# Side-chain preferences of a nanobody against a YhcN/YlaJ family lipoprotein

A methionine, in a loop just past a helix, marks the site examined here on a YhcN/YlaJ family sporulation lipoprotein from *Paenibacillus larvae*. Its flexible, nonpolar side chain meets both CDR2 and CDR3 of the starting nanobody. Structures and changes in binding are all computed, and none is measured.

Target, possibly a single domain of the protein: MNNAQIATRLEQIAKSNPNVQKARCVVFGRTAIVGIDIKEDMKRSQVGSVKFSVAEALKKDPYGANSVVTADADVNKRISNILEETRKGRPITGFTTELSDIVGRIMPQLPRDTQIAPNTNMNSTPQDPASPGSAAQ

Starting nanobody: QVQLQESGGGLVQAGGSLRLSCAASGSIFSISSMGWYRQAPGKQRELVAVIFGEITFYADSVKGRFTISRDNAKNTVYLQMDSLRPEDTAVYYCNARDLNADDEQYWGQGTQVTVSS

This is the structural model for those sequences.
Amino acid sequence: MNNAQIATRLEQIAKSNPNVQKARCVVFGRTAIVGIDIKEDMKRSQVGSVKFSVAEALKKDPYGANSVVTADADVNKRISNILEETRKGRPITGFTTELSDIVGRIMPQLPRDTQIAPNTNMNSTPQDPASPGSAAQ
Amino acid sequence: QVQLQESGGGLVQAGGSLRLSCAASGSIFSISSMGWYRQAPGKQRELVAVIFGEITFYADSVKGRFTISRDNAKNTVYLQMDSLRPEDTAVYYCNARDLNADDEQYWGQGTQVTVSS
């Protein structure tokens, strides 16, 4: 299968979930980034469940084993832009920087609880405090 | 369950190079990405580099100086660190995870990198 056929296959798997309205997939090497639009009537608490279901379905497919699923609207626009440029003939290898930035945006931040406390110098220092906390592990 | 073993840390002069290695073993089939984080004294642990298949990501502070790579046959990830600076001094931790799940993360014990001027 070529990359366009693989992308179509993975999009079809994602759209088989009844809560997925649209899907688009960019393939780079053996890796895929799958962007989904979830039906607007879903609560934010349900978005994670839909992403997980789609990711589990993709893992079962040989071409979906190294995929990441995102429902981020900005990332979805960036994926669509890459795909439009590839339809115009620009090779996917011309987008390595953009693909890197997309992965960087998808990465969760580490918790800040690993910082040694700055000993309450908040009283005297407008300088850089400890970084805000991130999601727990 | 996944075990991660780092190696390659040490003391090096500014401008020098080191190569870190992280070997993964155990139930690694669910792992989609590997990466390196670092923590300097008094600072939060920060992302250095990630490899997800053929896609790599680097923190701005190390772009152009550090290179992440993976040997899939050995289940080992490497961090080549060139043009080292004193501010790169930290404990470097290998991380492995499934990018689609937040609750499946694994860490190595860390390896110390010290860059002297």
């Amino acid at each position: 299968m070529n990359n366009a056929q693989i992308a179509t296959r993975l999009e079809q798997i994602a759209k088989s979930n009844p809560n997925v309205q649209k899907a688009r997939c960019v393939v780079f090497g053996r890796t895929a980034i799958v962007g989904i639009d979830i039906k607007e009537d879903m609560k934010r608490s349900q978005v994670g469940s839909v992403k997980f279901s789609v990711a589990e379905a993709l893992k079962k497919d040989p071409y979906g084993a190294n995929s990441v699923v995102t429902a981020d609207a900005d990332v979805n626009k960036r994926i669509s832009n890459i795909l439009e440029e590839t339809r115009k003939g620009r090779p996917i290898t011309g987008f390595t920087t953009e693909l890197s930035d997309i992965v960087g945006r998808i990465m969760p931040q580490l918790p800040r609880d690993t910082q040694i406390a700055p000993n309450t110098n908040m009283n005297s220092t407008p300088q850089d405090p400890a970084s805000p906390g991130s999601a727990a592990q | 369950q996944v075990q991660l073993q780092e190696s390659g840390g040490g003391l090096v002069q500014a401008g020098g190079s080191l190569r870190l290695s992280c070997a993964a073993s155990g139930s690694i089939f669910s792992i989609s990405s590997m990466g390196w984080y670092r923590q300097a004294p008094g600072k939060q642990r920060e992302l250095v580099a990630v490899i997800f298949g053929e896609i790599t990501f680097y923190a701005d502070s190390v772009k152009g100086r550090f290179t992440i790579s993976r040997d899939n046959a050995k289940n080992t990830v490497y961090l080549q660190m060139d043009s080292l600076r004193p501010e790169d001094t930290a404990v470097y931790y290998c991380n492995a995870r499934d990018l689609n799940a937040d609750d499946e993360q694994y860490w190595g014990q860390g390896t110390q990198v010290t860059v002297s001027s």

Numbering is sequential along each chain and follows no antibody scheme. Initially, binder CDR2 spans target strands and the helix carrying Val103, CDR3 reaches Val68, Met107 and Pro108, and the framework touches Leu110. Each candidate is compared with the parent sequence, meaning the best design up to that point. All edits are in the binder.

## CDR2 and its neighbouring loops

The first candidate combines F29S in CDR1 with F57Y in CDR2, and computed binding goes up. Position 29 makes no steady contact with either side chain, while Tyr57 lies against target Gly104 as phenylalanine did. The pose shifts, but the contacts do not explain the gain or assign it to either edit. Both enter the parent sequence.

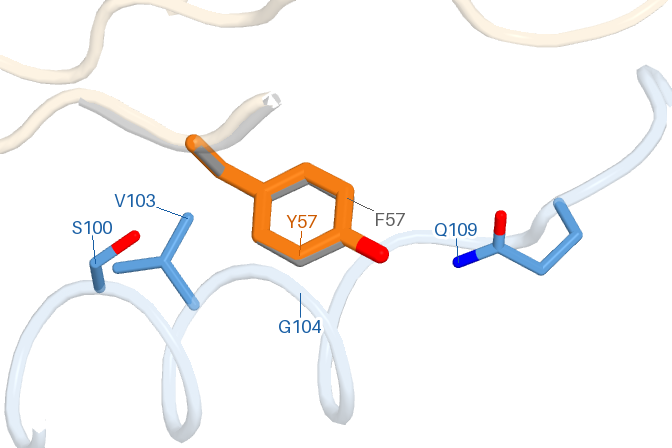
F57Y near target Val103 and Gly104, with the old binder laid onto the new pose; the old side chain is gray, the new one orange and target residues blue. Only one of the repeated predictions is pictured each time, with dashes for its possible hydrogen bonds; some don't hold up in repeat predictions, and the text doesn't count them.

R97Q, in CDR3, underperforms in silico. Binder Arg97 rests against target Met107 and Pro108, whereas glutamine only grazes Met107 in an altered pose. The shorter, neutral side chain may lack the reach to cover this nonpolar loop, and arginine stays.

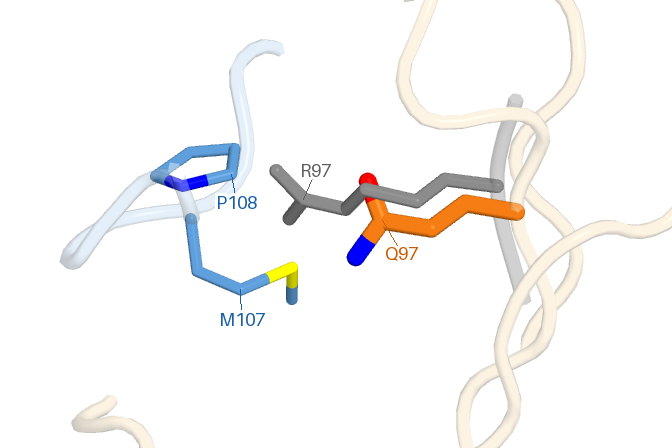
R97Q beside target Met107 and Pro108.

With F52S in CDR2, the modelled interface deteriorates sharply. The binder's Phe52 covers target Thr31, Asn66, Ser67 and Val68, but the serine candidate has no reliable placement on the target. A small hydroxyl side chain probably leaves too much of this surface unfilled.

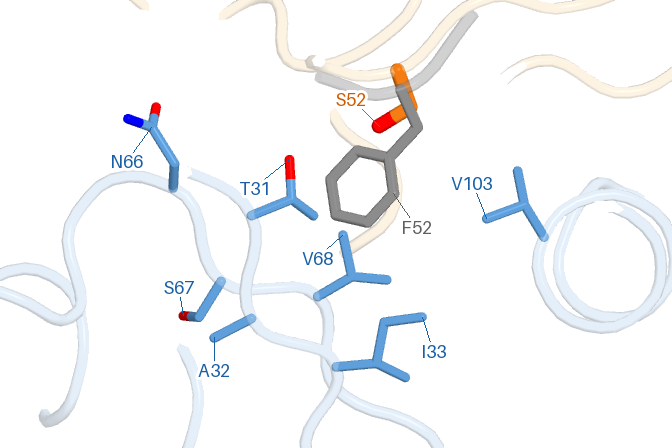
F52S with target Thr31, Asn66, Ser67 and Val68.

Y57R in CDR2 is next paired with D102E in CDR3, and computed binding goes down. Binder Arg57 keeps the contact with target Gly104, adding a hydrogen bond to the Ser100 backbone and a salt bridge with Asp101. Binder Asp102 packs and pairs with target Arg112 in the parent model, but glutamate finds no steady partner as the pose moves. The candidate thus trades one ion pair for another, and either edit could be responsible.

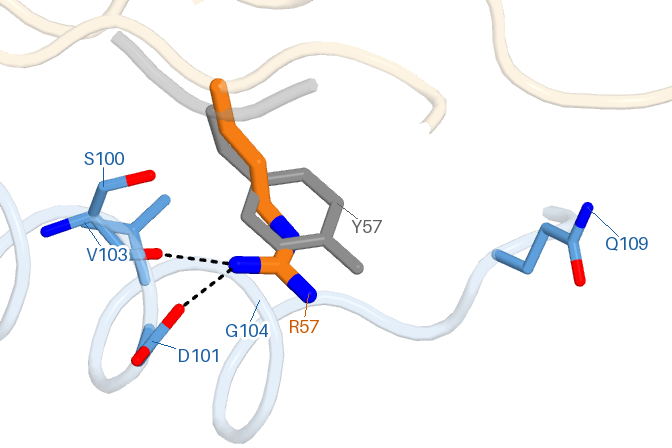
Y57R near target Ser100, Asp101 and Gly104.

The adjacent CDR2 edits G53Y and E54N underperform in silico by a wide margin. Binder Gly53 only brushes target Thr31, while tyrosine lies against Thr31 and Asn66. Binder Glu54 packs against target Phe28 and Gly29 and holds Arg30 through a salt bridge and a backbone hydrogen bond. Asparagine gives up Gly29 and Arg30, hydrogen-bonding instead to Thr31 and the Phe28 backbone.

Nearby, binder Phe52 leaves target Asn66 and Ser67 for Val103, and binder Ile55 picks up Thr31. Lost charge and crowding by the new ring are both plausible causes, and this candidate cannot separate them.

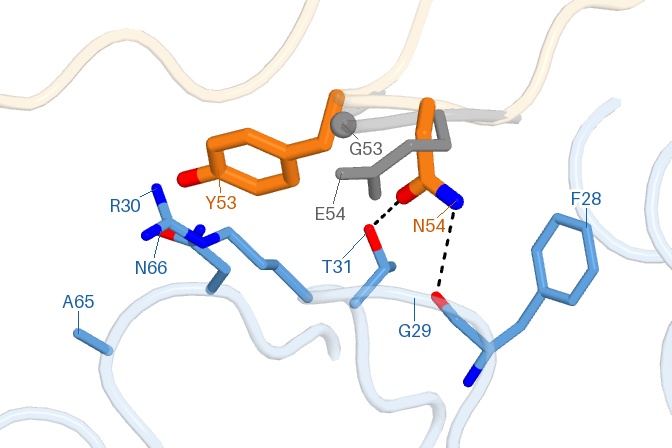
G53Y and E54N with target Phe28, Gly29, Arg30, Thr31 and Asn66.

Computed binding goes down steeply with F52N. The packing of the binder's phenylalanine against target Thr31 and Asn66 through Val68 gives way to a complex that cannot be modelled with confidence. Asparagine is larger than serine, but its polar amide seems no better a substitute for a hydrophobic surface.

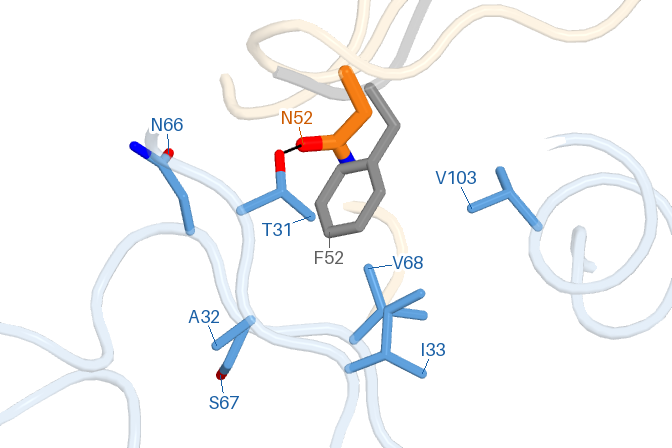
F52N with target Thr31, Asn66, Ser67 and Val68.

## The helix-facing side of CDR2 and the base of CDR3

Y57N is made alone, and the modelled interface deteriorates. Asparagine abandons target Gly104 for Ser100, where it packs and hydrogen-bonds to both backbone and side chain. The pose adjusts, bringing framework Arg45 against target Thr114. Glycine leaves a flat patch on a helix, and a broad ring covering that patch may be worth more than hydrogen bonds that must compete with water.

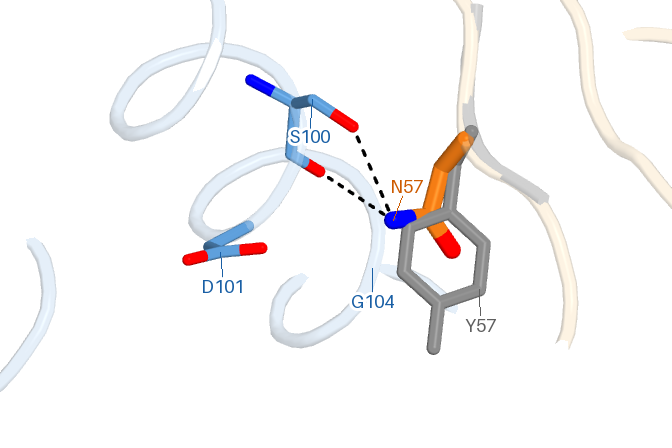
Y57N near target Ser100 and Gly104, with the old binder laid onto the new pose.

Y57E together with R97S underperforms severely in silico. In the parent sequence these positions cover target Gly104 and the Met107–Pro108 pair, respectively, and the candidate yields no dependable pose. Removing large side chains from both places may cost too much packing, though the share of each edit is unknown.

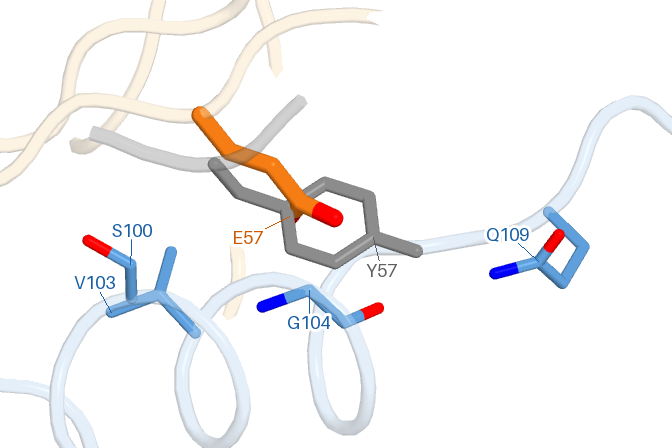
Y57E near target Ser100, Val103 and Gly104.

For Y57H combined with D98Y in CDR3, computed binding goes down. Histidine retains target Gly104 and adds a hydrogen bond to the Ser100 backbone. Binder Asp98 forms a salt bridge with target Lys59, which tyrosine exchanges for packing against the target's own Phe52 and a hydrogen bond to Glu56.

In the rearranged complex, binder Ser33 and Phe52 gain target Met107, and the latter also gains Val103. CDR3, however, loses contacts with target Pro108, Val68 and Ala55. That loosening may outweigh the gains, but it cannot be traced to one edit.

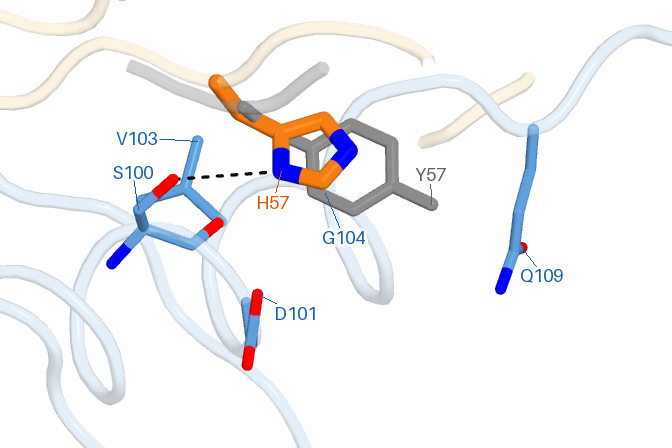
Y57H near target Ser100, Val103 and Gly104.

## The strand surface and the periphery

S32N, in CDR1, outperforms the parent sequence in silico. Serine has no steady target contact, while asparagine lightly touches target Asn66 and Ser67 in a shifted pose. A longer polar side chain may suit this polar edge, although such faint contact is only a partial explanation. Asn32 is carried forward.

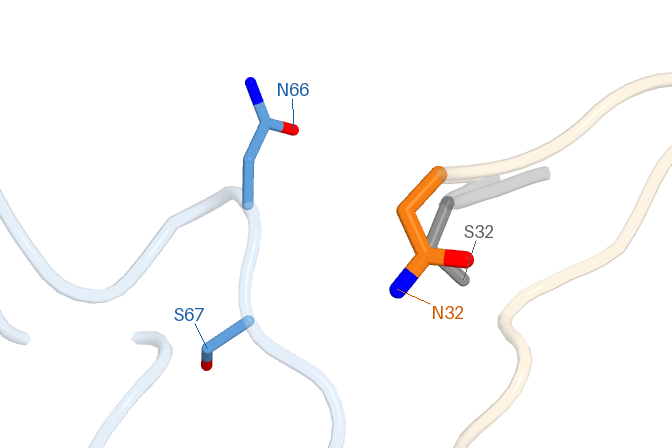
S32N beside target Asn66 and Ser67.

With F52Y, the modelled interface deteriorates. Tyrosine still meets target Thr31 and Val68, and it replaces packing on Asn66 and Ser67 with hydrogen bonds to the backbone of Ala32, Asn66 and Val68. The binder moves, its framework gains contacts around target Pro108 to Pro111, and its Glu54 loses hydrogen bonding to target Thr31. Accommodating the hydroxyl appears to disturb CDR2 more than the new bonds repay.

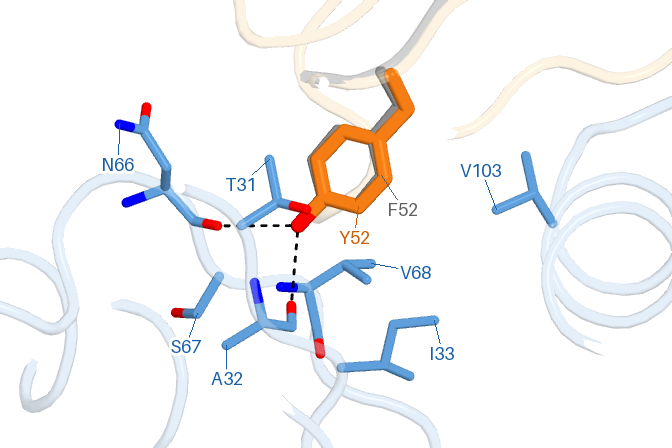
F52Y with target Thr31, Ala32, Asn66 and Val68.

D102E, now on its own, leaves computed binding essentially unchanged. Neither acid holds a steady target contact in this background, and the pose shifts enough to break the salt bridge between binder Asp98 and target Lys59. That ion pair therefore seems dispensable. Asp102 is retained.

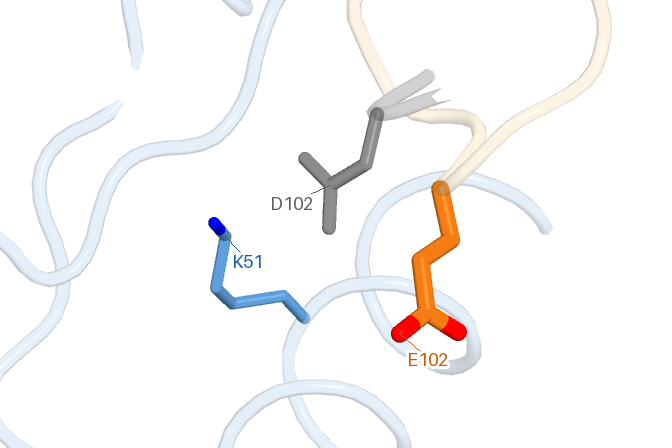
D102E near target Lys51.

The CDR1 edit I28T performs about level with the parent sequence in silico. Neither isoleucine nor threonine engages the target steadily, which fits the neutral result despite a change of pose. The edit is not adopted.

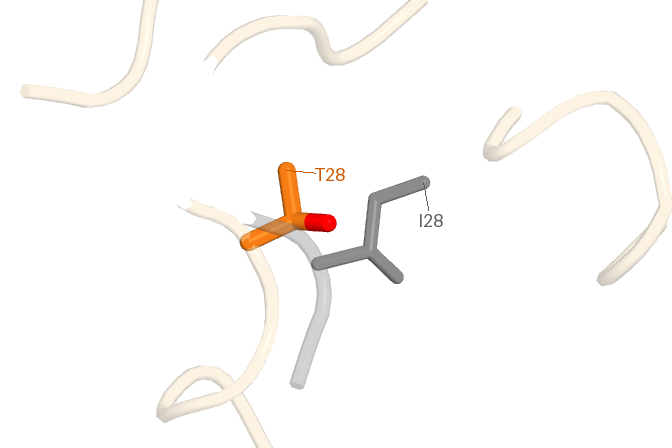
I28T, with no target residue close enough to be drawn.

R97K leaves the modelled interface about as favourable as before. Lysine lies against target Pro108 just as arginine does, and a shift lets framework Gln39 hydrogen-bond to the target Gln115 backbone. Taken with the glutamine result, this suggests that a long, basic side chain suffices, although length and charge are not tested separately. Arg97 remains.

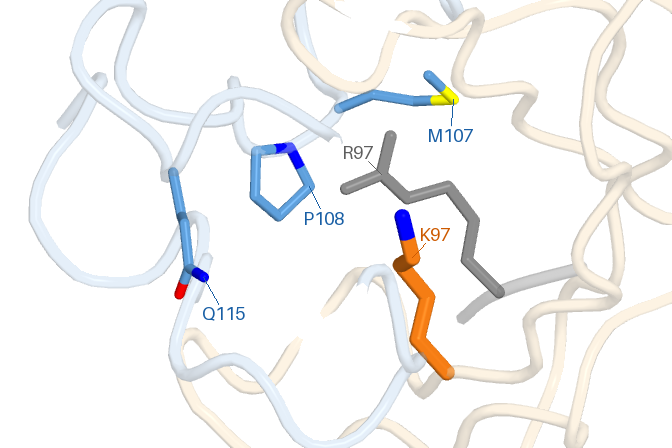
R97K with target Met107, Pro108 and Gln115.

## Around target Val68

When F52G accompanies N100K in CDR3, computed binding goes far down. In the parent sequence, binder Phe52 covers the strand surface, while binder Asn100 packs against target Ala55 and Val68 and hydrogen-bonds to the backbone of Ser67 and Val69. No trustworthy pose emerges without them. The earlier small replacements at position 52 suggest that glycine could account for this alone, so little can be concluded about lysine.

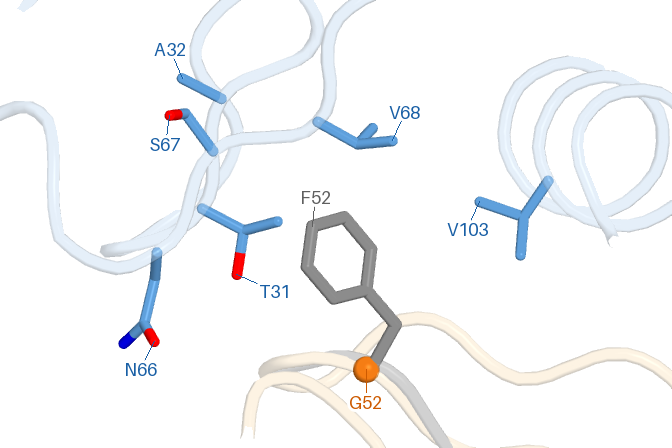
F52G near target Thr31, Val68 and Val103, with the variant laid onto the earlier design's pose.

With F52L, the modelled interface improves. Leucine keeps target Val68, releases Thr31, Asn66 and Ser67, and reaches Val103. As the pose shifts, binder Leu99 gains target Ile106. The Asp98 salt bridge to target Lys59 is lost, along with binder Asn100's packing on Val68 and the hydrogen bond from the Glu54 backbone to target Thr31.

A branched aliphatic side chain may nest between the target valines better than a flat ring, allowing closer hydrophobic packing nearby. Leu52 joins the parent sequence.

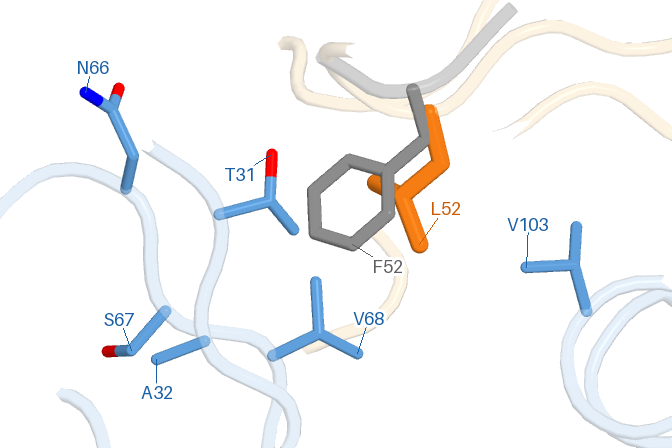
F52L with target Thr31, Val68 and Val103.

N100D underperforms in silico. Aspartate keeps the contact with target Ala55 and the hydrogen bond to the Val69 backbone, adds Val68, and forms a salt bridge with Lys59, as binder Asp98 again does in the shifted pose. The hydrogen bond to the target Ser67 backbone disappears. An amide can both donate and accept hydrogen bonds, whereas a carboxylate only accepts, so asparagine probably matches this strand edge better and is kept.

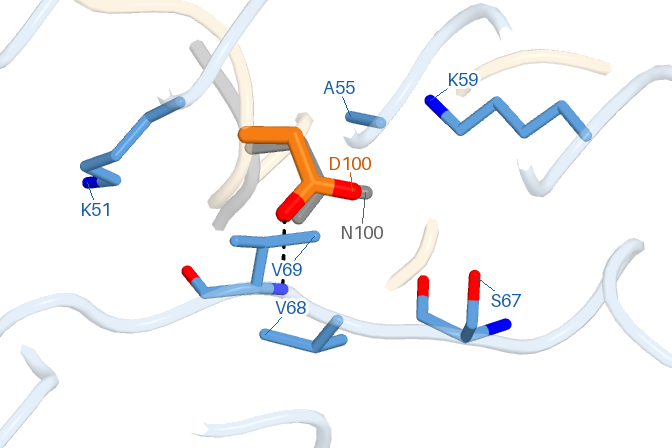
N100D with target Lys59, Ser67, Val68 and Val69.

## The whole interface

The best design carries F29S, S32N, F52L and F57Y. Its computed binding is far above that of the starting nanobody, and its interface is predicted with confidence.

Final nanobody: QVQLQESGGGLVQAGGSLRLSCAASGSISSINSMGWYRQAPGKQRELVAVILGEITYYADSVKGRFTISRDNAKNTVYLQMDSLRPEDTAVYYCNARDLNADDEQYWGQGTQVTVSS

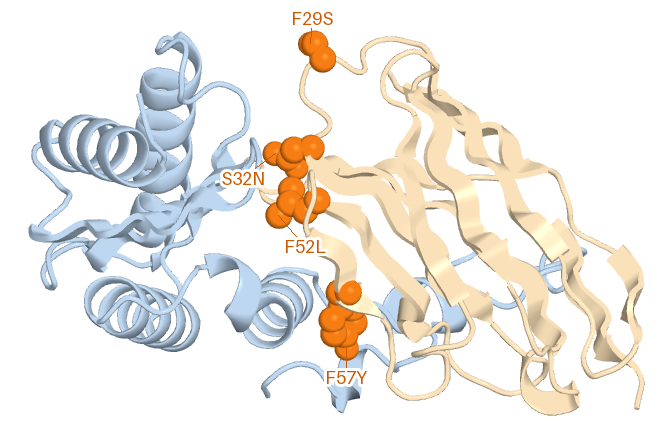
The final complex, with the target pale blue, the binder pale orange and side chains that differ from the start as orange spheres.

The predictions favour a hydrophobic centre over target Val68, Val103, Ile106 and Met107. Binder position 52 is especially sensitive: leucine does best, followed by phenylalanine, while tyrosine is disfavoured and small or polar replacements leave no stable placement. Binder Val50, Ile55 and Leu99 complete this centre, and the framework covers target Leu110, though none of these binder positions is varied.

Around that centre, the models favour an aromatic ring at binder position 57 over target Gly104, arginine or lysine at 97 against Pro108, and asparagine at 100 along the Ser67–Val69 backbone. Asparagine is also preferred at 32, which touches target Val68 in the final model. Binder Gly53 and Glu54 are best kept beside target Phe28 to Thr31, although the evidence concerns them only as a pair. Binder positions 28 and 102 tolerate the conservative changes tried.

The main thing to avoid, on these predictions, is trading nonpolar packing or a well-matched backbone hydrogen bond for extra polar contacts elsewhere. Several candidates gain hydrogen bonds or salt bridges and still lose computed binding.